A binder for this site on a carrier domain-containing protein from Actinomycetes faced a mixed chemical problem. The mostly helical surface exposed oily side chains among polar and acidic ones, and covering either kind meant displacing water. All structures and binding effects described here were computed, and none was measured.

Target sequence: MANSLSRDRLRSDIAGILGEDPTTISDDENLIDRGLDSIRLLMLTTRWQNDGFDIGFLDLADEPTIAAWAELTR

Starting nanobody (VHH): EVQLVESGGGLVQPGGSLTLSCAASGFTVSSLIMAWYRQAPGKKRELVAFITDGGSTVYMDSVKGRFTISRDNAKNSVYLQMNSLRAEDTAVYYCAAPSRETFKPSWGQGTLVTVSS

Predicted starting complex, target first:
Amino acid sequence: MANSLSRDRLRSDIAGILGEDPTTISDDENLIDRGLDSIRLLMLTTRWQNDGFDIGFLDLADEPTIAAWAELTR
Amino acid sequence: EVQLVESGGGLVQPGGSLTLSCAASGFTVSSLIMAWYRQAPGKKRELVAFITDGGSTVYMDSVKGRFTISRDNAKNSVYLQMNSLRAEDTAVYYCAAPSRETFKPSWGQGTLVTVSS
């Protein structure tokens, strides 16, 4: 079982919850502008916390980009 | 103005129960997702459970089967029933209401739960 939440895992999970192709989402684009809402963010947080990653909803909401979230999960 | 006031924390022995309450003002609890978070000393604040505006509930695996989130619209309040408490449940518990525009939550002051023999 992988213990880190890699940028690839982030991209895949985010694309999945948005219903989009992972390759269409830029690392620096604002995920709220892509349609991420509070319930989708809480569902992602649920998944990641249950998998053992130490990540909180508040941290994710500050700068909602793949790049910023990758820094928090290292 | 949005205010959330948690109460119900205290000292309890392992296996015991507590009911946490969150009284809200400045908004209607049924119109937003409401969540409970907790923060143990030296750790990041973590999600515990949430209830959607439609009434669906979601729990972290660490508390599923032991904790129940509920909402009382008449009292504009959200509750967390905690059963079968363990030492690892020791934390400050926070009620939260995420903003639709920024996703940054409105927080209460927190209520301390200590589970110790």
């Amino acid at each position: 079982m992988a213990n880190s939440l890699s940028r690839d895992r982030l991209r895949s999970d985010i694309a999945g919850i948005l219903g989009e192709d992972p390759t269409t989402i830029s690392d620096d684009e604002n995920l709220i502008d892509r349609g991420l809402d509070s319930i989708r963010l809480l569902m992602l947080t649920t998944r990641w916390q249950n998998d053992g990653f130490d990540i909180g909803f508040l941290d994710l909401a500050d700068e909602p980009t793949i790049a910023a979230w990758a820094e928090l999960t290292r | 103005e949005v205010q959330l006031v948690e109460s119900g924390g205290g000292l309890v022995q392992p296996g015991g129960s507590l009911t946490l309450s969150c009284a809200a003002s400045g908004f209607t609890v049924s119109s937003l997702i409401m969540a409970w978070y907790r923060q143990a000393p030296g750790k990041k604040r973590e999600l515990v459970a949430f209830i959607t505006d439609g009434g669906s509930t979601v729990y972290m695996d660490s508390v599923k089967g032991r904790f129940t989130i509920s909402r009382d619209n008449a009292k504009n309040s959200v509750y967390l029933q905690m059963n079968s408490l363990r030492a690892e449940d020791t934390a400050v518990y926070y009620c939260a209401a995420p903003s639709r525009e920024t996703f940054k939550p409105s927080w209460g002051q927190g209520t301390l739960v200590t589970v110790s023999s």

Numbering is sequential along each chain and follows no antibody scheme. At the start, the binder's third loop, CDR3, placed Phe103 against target Ile32, Leu36, Asp37, Ser38 and Leu41, while CDR1 and CDR2 met target Ile39 and Leu42. Each design was made from the parent sequence, the best-scoring binder up to that point.

The first design, F50S, changed binder Phe50 in CDR2, which rested against target Leu42. It scored below the parent sequence and was dropped. The variant could not be placed reliably on the target, so its contacts were uncertain, but serine probably left bare a hydrophobic surface that the ring had covered.

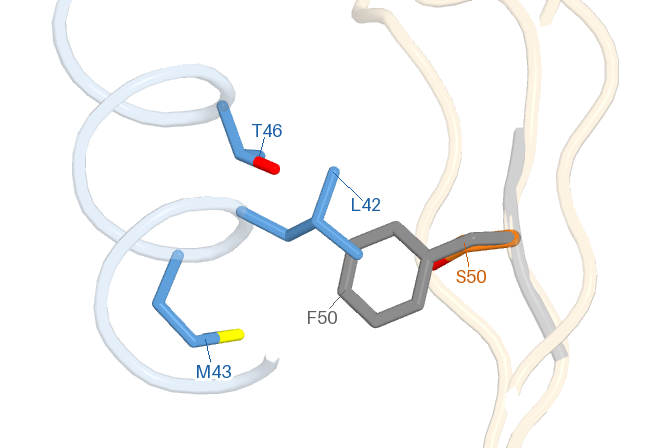
F50S overlaid on the parent's pose, with the old side chain gray, the new one orange, and target Leu42, Met43 and Thr46 blue. Each close-up shows one of several predicted models, with close polar atoms joined by dashes; the text follows the consensus of the predictions, so the two can differ.

P105V replaced a CDR3 proline that lay against target Phe57 and Leu58. It was predicted to stabilize the complex and entered the parent sequence. Valine only grazed those residues, but binder Arg100 gained a backbone hydrogen bond to target Ser38, and binder Lys44 a salt bridge to target Asp54. Binder Tyr37 shifted from target Phe57 to Leu58, and binder Leu47 lost its contacts. Removing proline's backbone constraint may have let the interface settle differently.

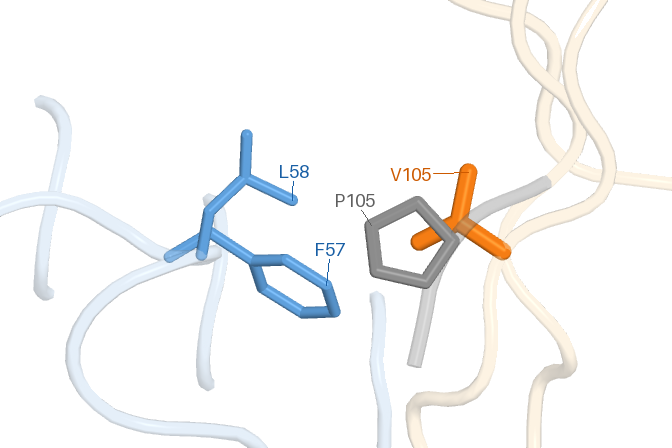
P105V beside target Phe57 and Leu58.

Binder Glu101, also in CDR3, only brushed target Ile32 before the mutation E101Y. The result was a predicted gain, and the tyrosine was kept. Both it and binder Arg100 now packed against target Asp37, which plausibly suited a neutral ring better than another negative charge nearby.

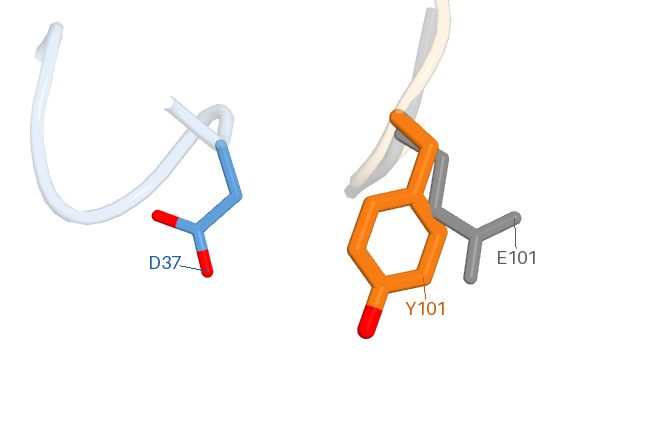
E101Y with target Asp37.

D53K+S99F+Y101W altered three binder residues: Asp53 in CDR2, which grazed target Ile39; Ser99 in CDR3, which had a backbone hydrogen bond to target Ser38; and Tyr101, against target Asp37. The combination was predicted to destabilize the complex and was discarded. Lys53 found no steady partner, Phe99 kept the bond, and Trp101 spread over target Ile32, Gly35 and Asp37. Binder Arg100 came close to target Arg40, a possible repulsion, but no single mutation could be blamed.

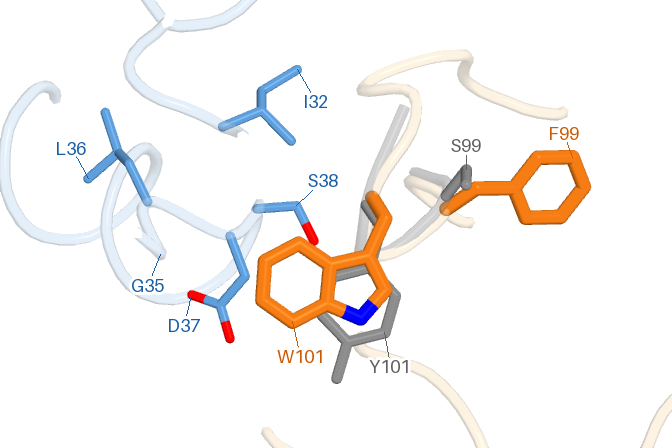
Y101W and S99F with target Ile32, Gly35, Leu36, Asp37 and Ser38.

V105Y put an aromatic ring where binder Val105 lightly touched target Phe57 and Leu58. This design scored far below the parent sequence, so valine stayed. Tyrosine packed against both target residues, and the contacts alone did not explain the loss. Its bulk may have strained the loop.

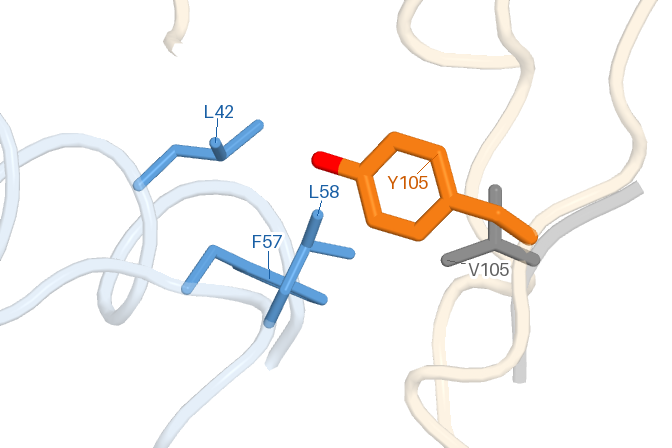
V105Y with target Leu42, Phe57 and Leu58.

S99E introduced an acid at binder Ser99, whose backbone bonded to target Ser38. Predicted binding was essentially unchanged, and the parent sequence stood. Glutamate hardly reached Ser38, and binder Arg100 also lost its backbone bond there, suggesting that these bonds were not decisive or that their loss was offset.

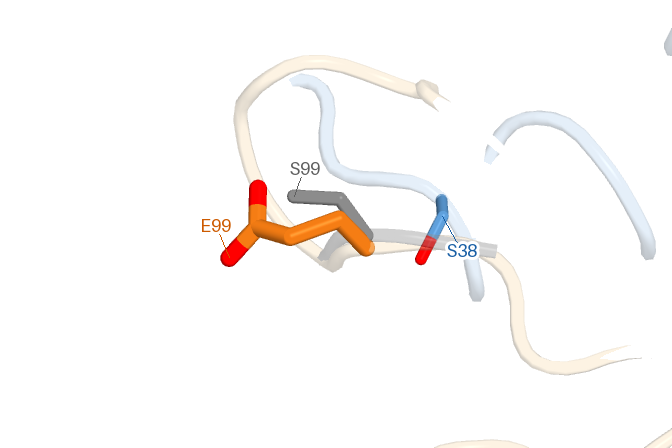
S99E near target Ser38.

In CDR3, binder Pro98 sat against target Phe57, and P98I exchanged it for isoleucine. The design scored above the parent sequence and replaced it. Ile98 reached target Leu42 as well as Phe57, while binder Arg100 added packing against target Ile39. The longer, branched side chain probably filled hydrophobic space that proline could not span.

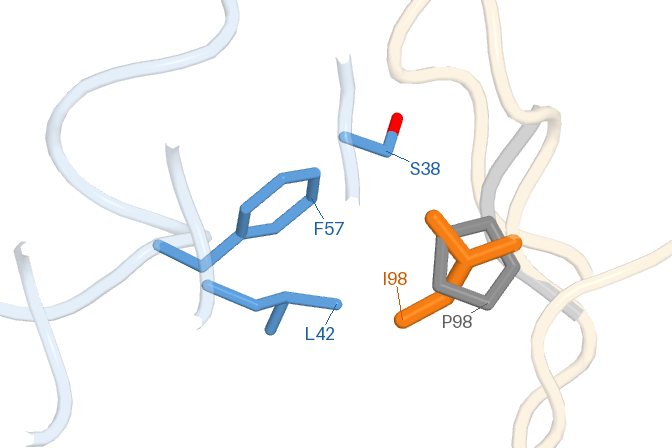
P98I with target Ser38, Leu42 and Phe57.

L32F+S99A+T102S changed binder Leu32 in CDR1 and Thr102 in CDR3, neither in steady contact with the target, along with Ser99, bonded to target Ser38. Together they were predicted to stabilize the complex, and all were carried forward. Phe32 still had no steady contact, Ala99 retained the backbone bond, and Ser102 gained its own to Ser38, while binder Tyr101 left target Asp37. The new bond may have helped, but the mutations' contributions could not be separated.

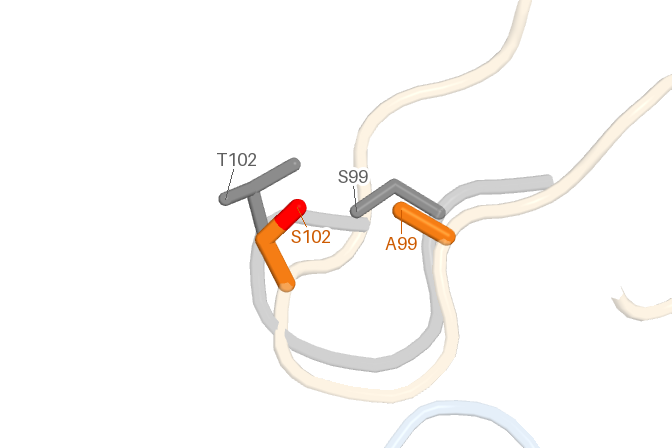
S99A and T102S, with no target residue near enough to draw.

F50E placed a carboxylate where binder Phe50 covered target Leu42. A large predicted loss followed, and phenylalanine was retained. Glu50 still packed against Leu42, and binder Ile33 and Tyr101 gained contacts with target Ser38 and Asp37, respectively. The likely cost was stripping water from a charge beside an oily side chain.

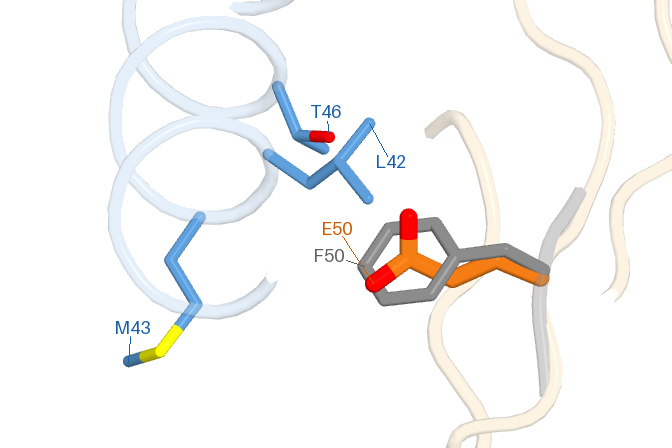
F50E with target Leu42, Met43 and Thr46.

T28S trimmed a methyl group from binder Thr28 in CDR1, which had no lasting target contact. The design scored level with the parent sequence and was not adopted. Ser28 was similarly uninvolved, which probably explained the indifference, although binder Arg45 picked up a contact with target Leu58.

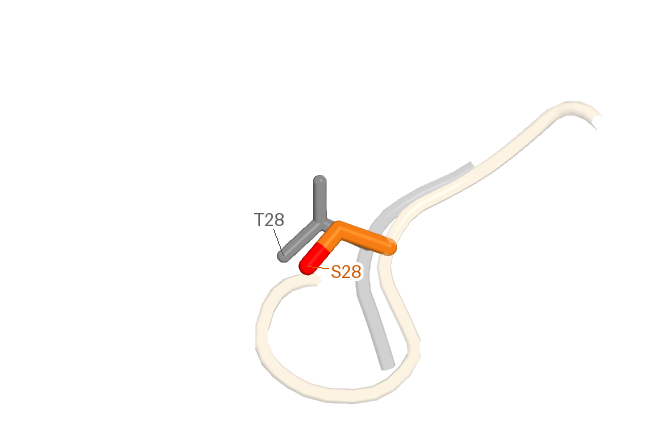
T28S, with no target residue within drawing range.

F103W enlarged binder Phe103, by then nestled among target Ile32, Leu36, Asp37, Ser38, Leu41, Phe57, Ala61 and Pro64. The prediction hardly moved, and phenylalanine stayed. Tryptophan kept those neighbors, reached target Trp69 and hydrogen-bonded to the backbone of target Leu36. Binder Tyr101 regained target Asp37, but binder Ser102 lost its bond to target Ser38, so gains and losses may have canceled.

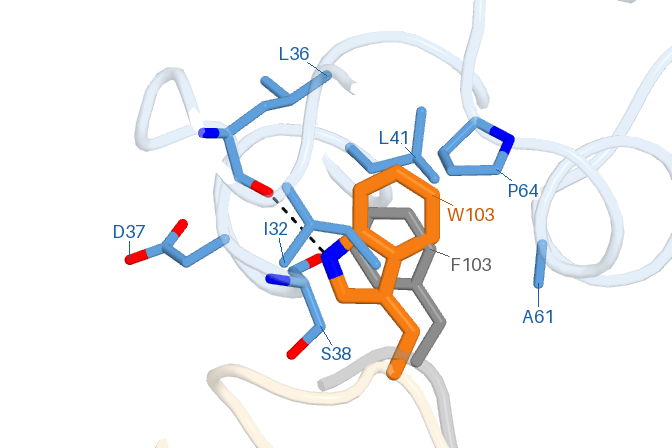
F103W among target Ile32, Leu36, Asp37, Ser38, Leu41, Ala61 and Pro64.

F50W substituted a larger ring for binder Phe50 at target Leu42. It brought neither a clear predicted gain nor a loss, leaving the parent sequence in place. Trp50 touched target Ile39, Leu42 and Met43 and hydrogen-bonded to target Thr46. Apparently either aromatic ring gave sufficient cover, and the extra contacts added little.

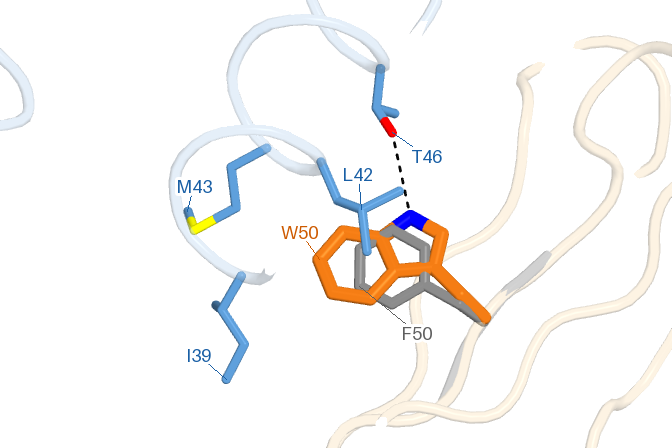
F50W with target Ile39, Leu42, Met43 and Thr46.

With F50D, the same ring on target Leu42 gave way to a short acid. This was predicted to destabilize the complex and was set aside. Asp50 scarcely reached Leu42, binder Met60 lost target Thr46 and Gln49, and binder Ser102 lost its hydrogen bond, though binder Tyr101 regained target Asp37. As with serine and glutamate, a polar group seemed a poor substitute for hydrophobic cover.

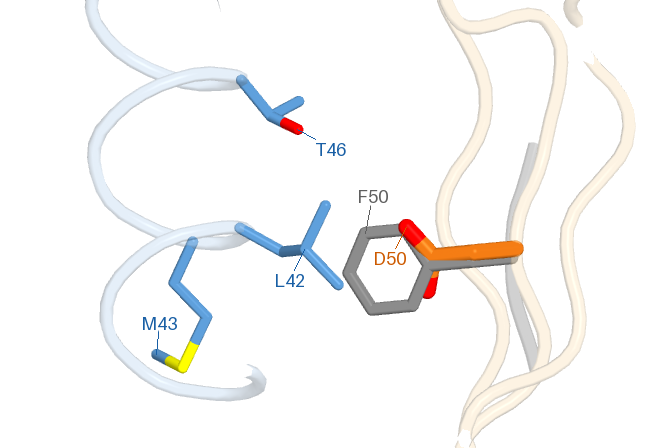
F50D beside target Leu42, Met43 and Thr46.

V105P restored the original proline where binder Val105 skimmed target Phe57 and Leu58. It scored below the parent sequence, which kept its valine. Proline packed against Leu58, and binder Ile33 and Tyr101 gained contacts, but binder Ile98 lost target Leu42. This supported the idea that position 105 acted through loop shape.

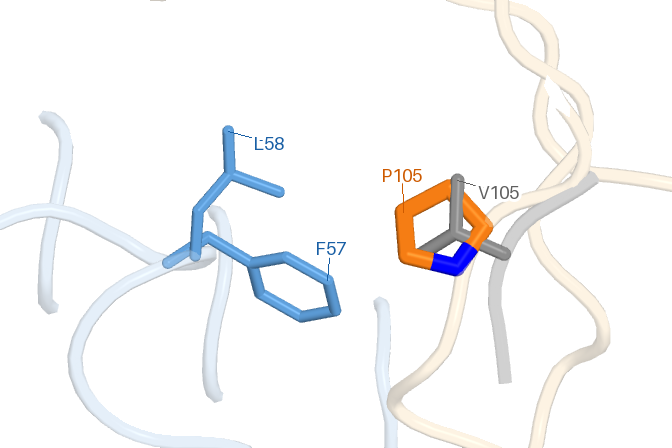
V105P with target Phe57 and Leu58.

V58I lengthened binder Val58 in CDR2, which made only glancing contact with target Met43 and Thr46. The design scored about even with the parent sequence and was not carried forward. Isoleucine merely brushed Thr46, so the extra carbon probably buried little new surface.

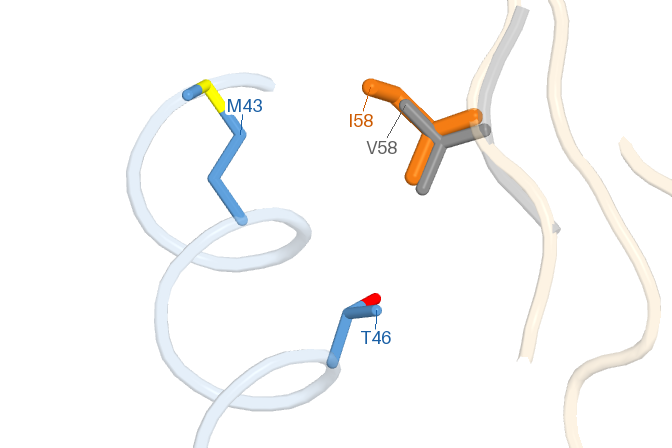
V58I with target Met43 and Thr46.

I98P reverted binder Ile98, which bridged target Leu42 and Phe57. The predicted loss was large, and isoleucine remained. Proline touched only Phe57, and binder Ser102 lost its bond to target Ser38, although binder Ile33 and Tyr101 again gained contacts. Isoleucine's reach and freer backbone may both have mattered.

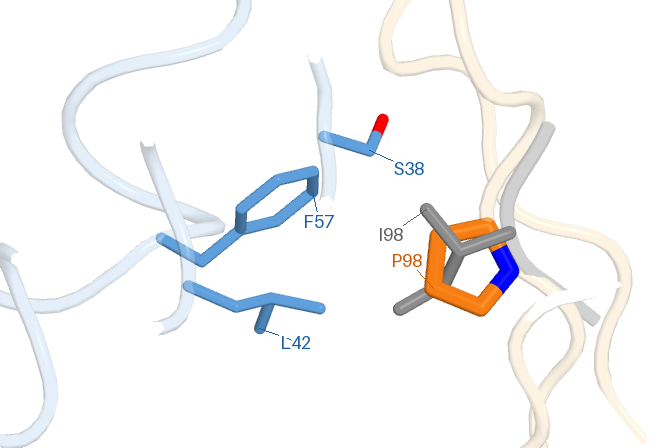
I98P with target Ser38, Leu42 and Phe57.

The best design overall carried L32F+P98I+S99A+E101Y+T102S+P105V. It scored far above the starting nanobody, and its interface was predicted with confidence.

Final nanobody: EVQLVESGGGLVQPGGSLTLSCAASGFTVSSFIMAWYRQAPGKKRELVAFITDGGSTVYMDSVKGRFTISRDNAKNSVYLQMNSLRAEDTAVYYCAAIARYSFKVSWGQGTLVTVSS

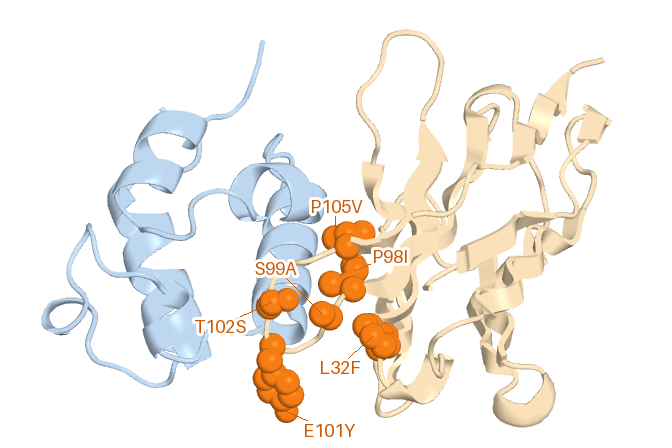
The whole final complex, with the target pale blue, the binder pale orange, and side chains that differ from the start as orange spheres.

Against this target, the predictions favored hydrophobic cover at three binder positions: an aromatic ring at 50 over target Leu42, isoleucine at 98 spanning target Leu42 and Phe57, and an aromatic ring at 103 in the pocket around target Ile32, Leu41 and Pro64. Phenylalanine sufficed at 50 and 103, where tryptophan brought no clear advantage. They also favored valine at binder position 105 and tyrosine over glutamate at 101. Around this core, binder residues 99, 100 and 102 made backbone hydrogen bonds to target Ser38, binder Arg100 paired with target Asp37, and binder Lys44 with target Asp54 and Asp59, though the worth of each polar contact was not established. The predictions argued against serine or an acid at binder position 50, proline at 98 or 105, and a bulky tyrosine at 105.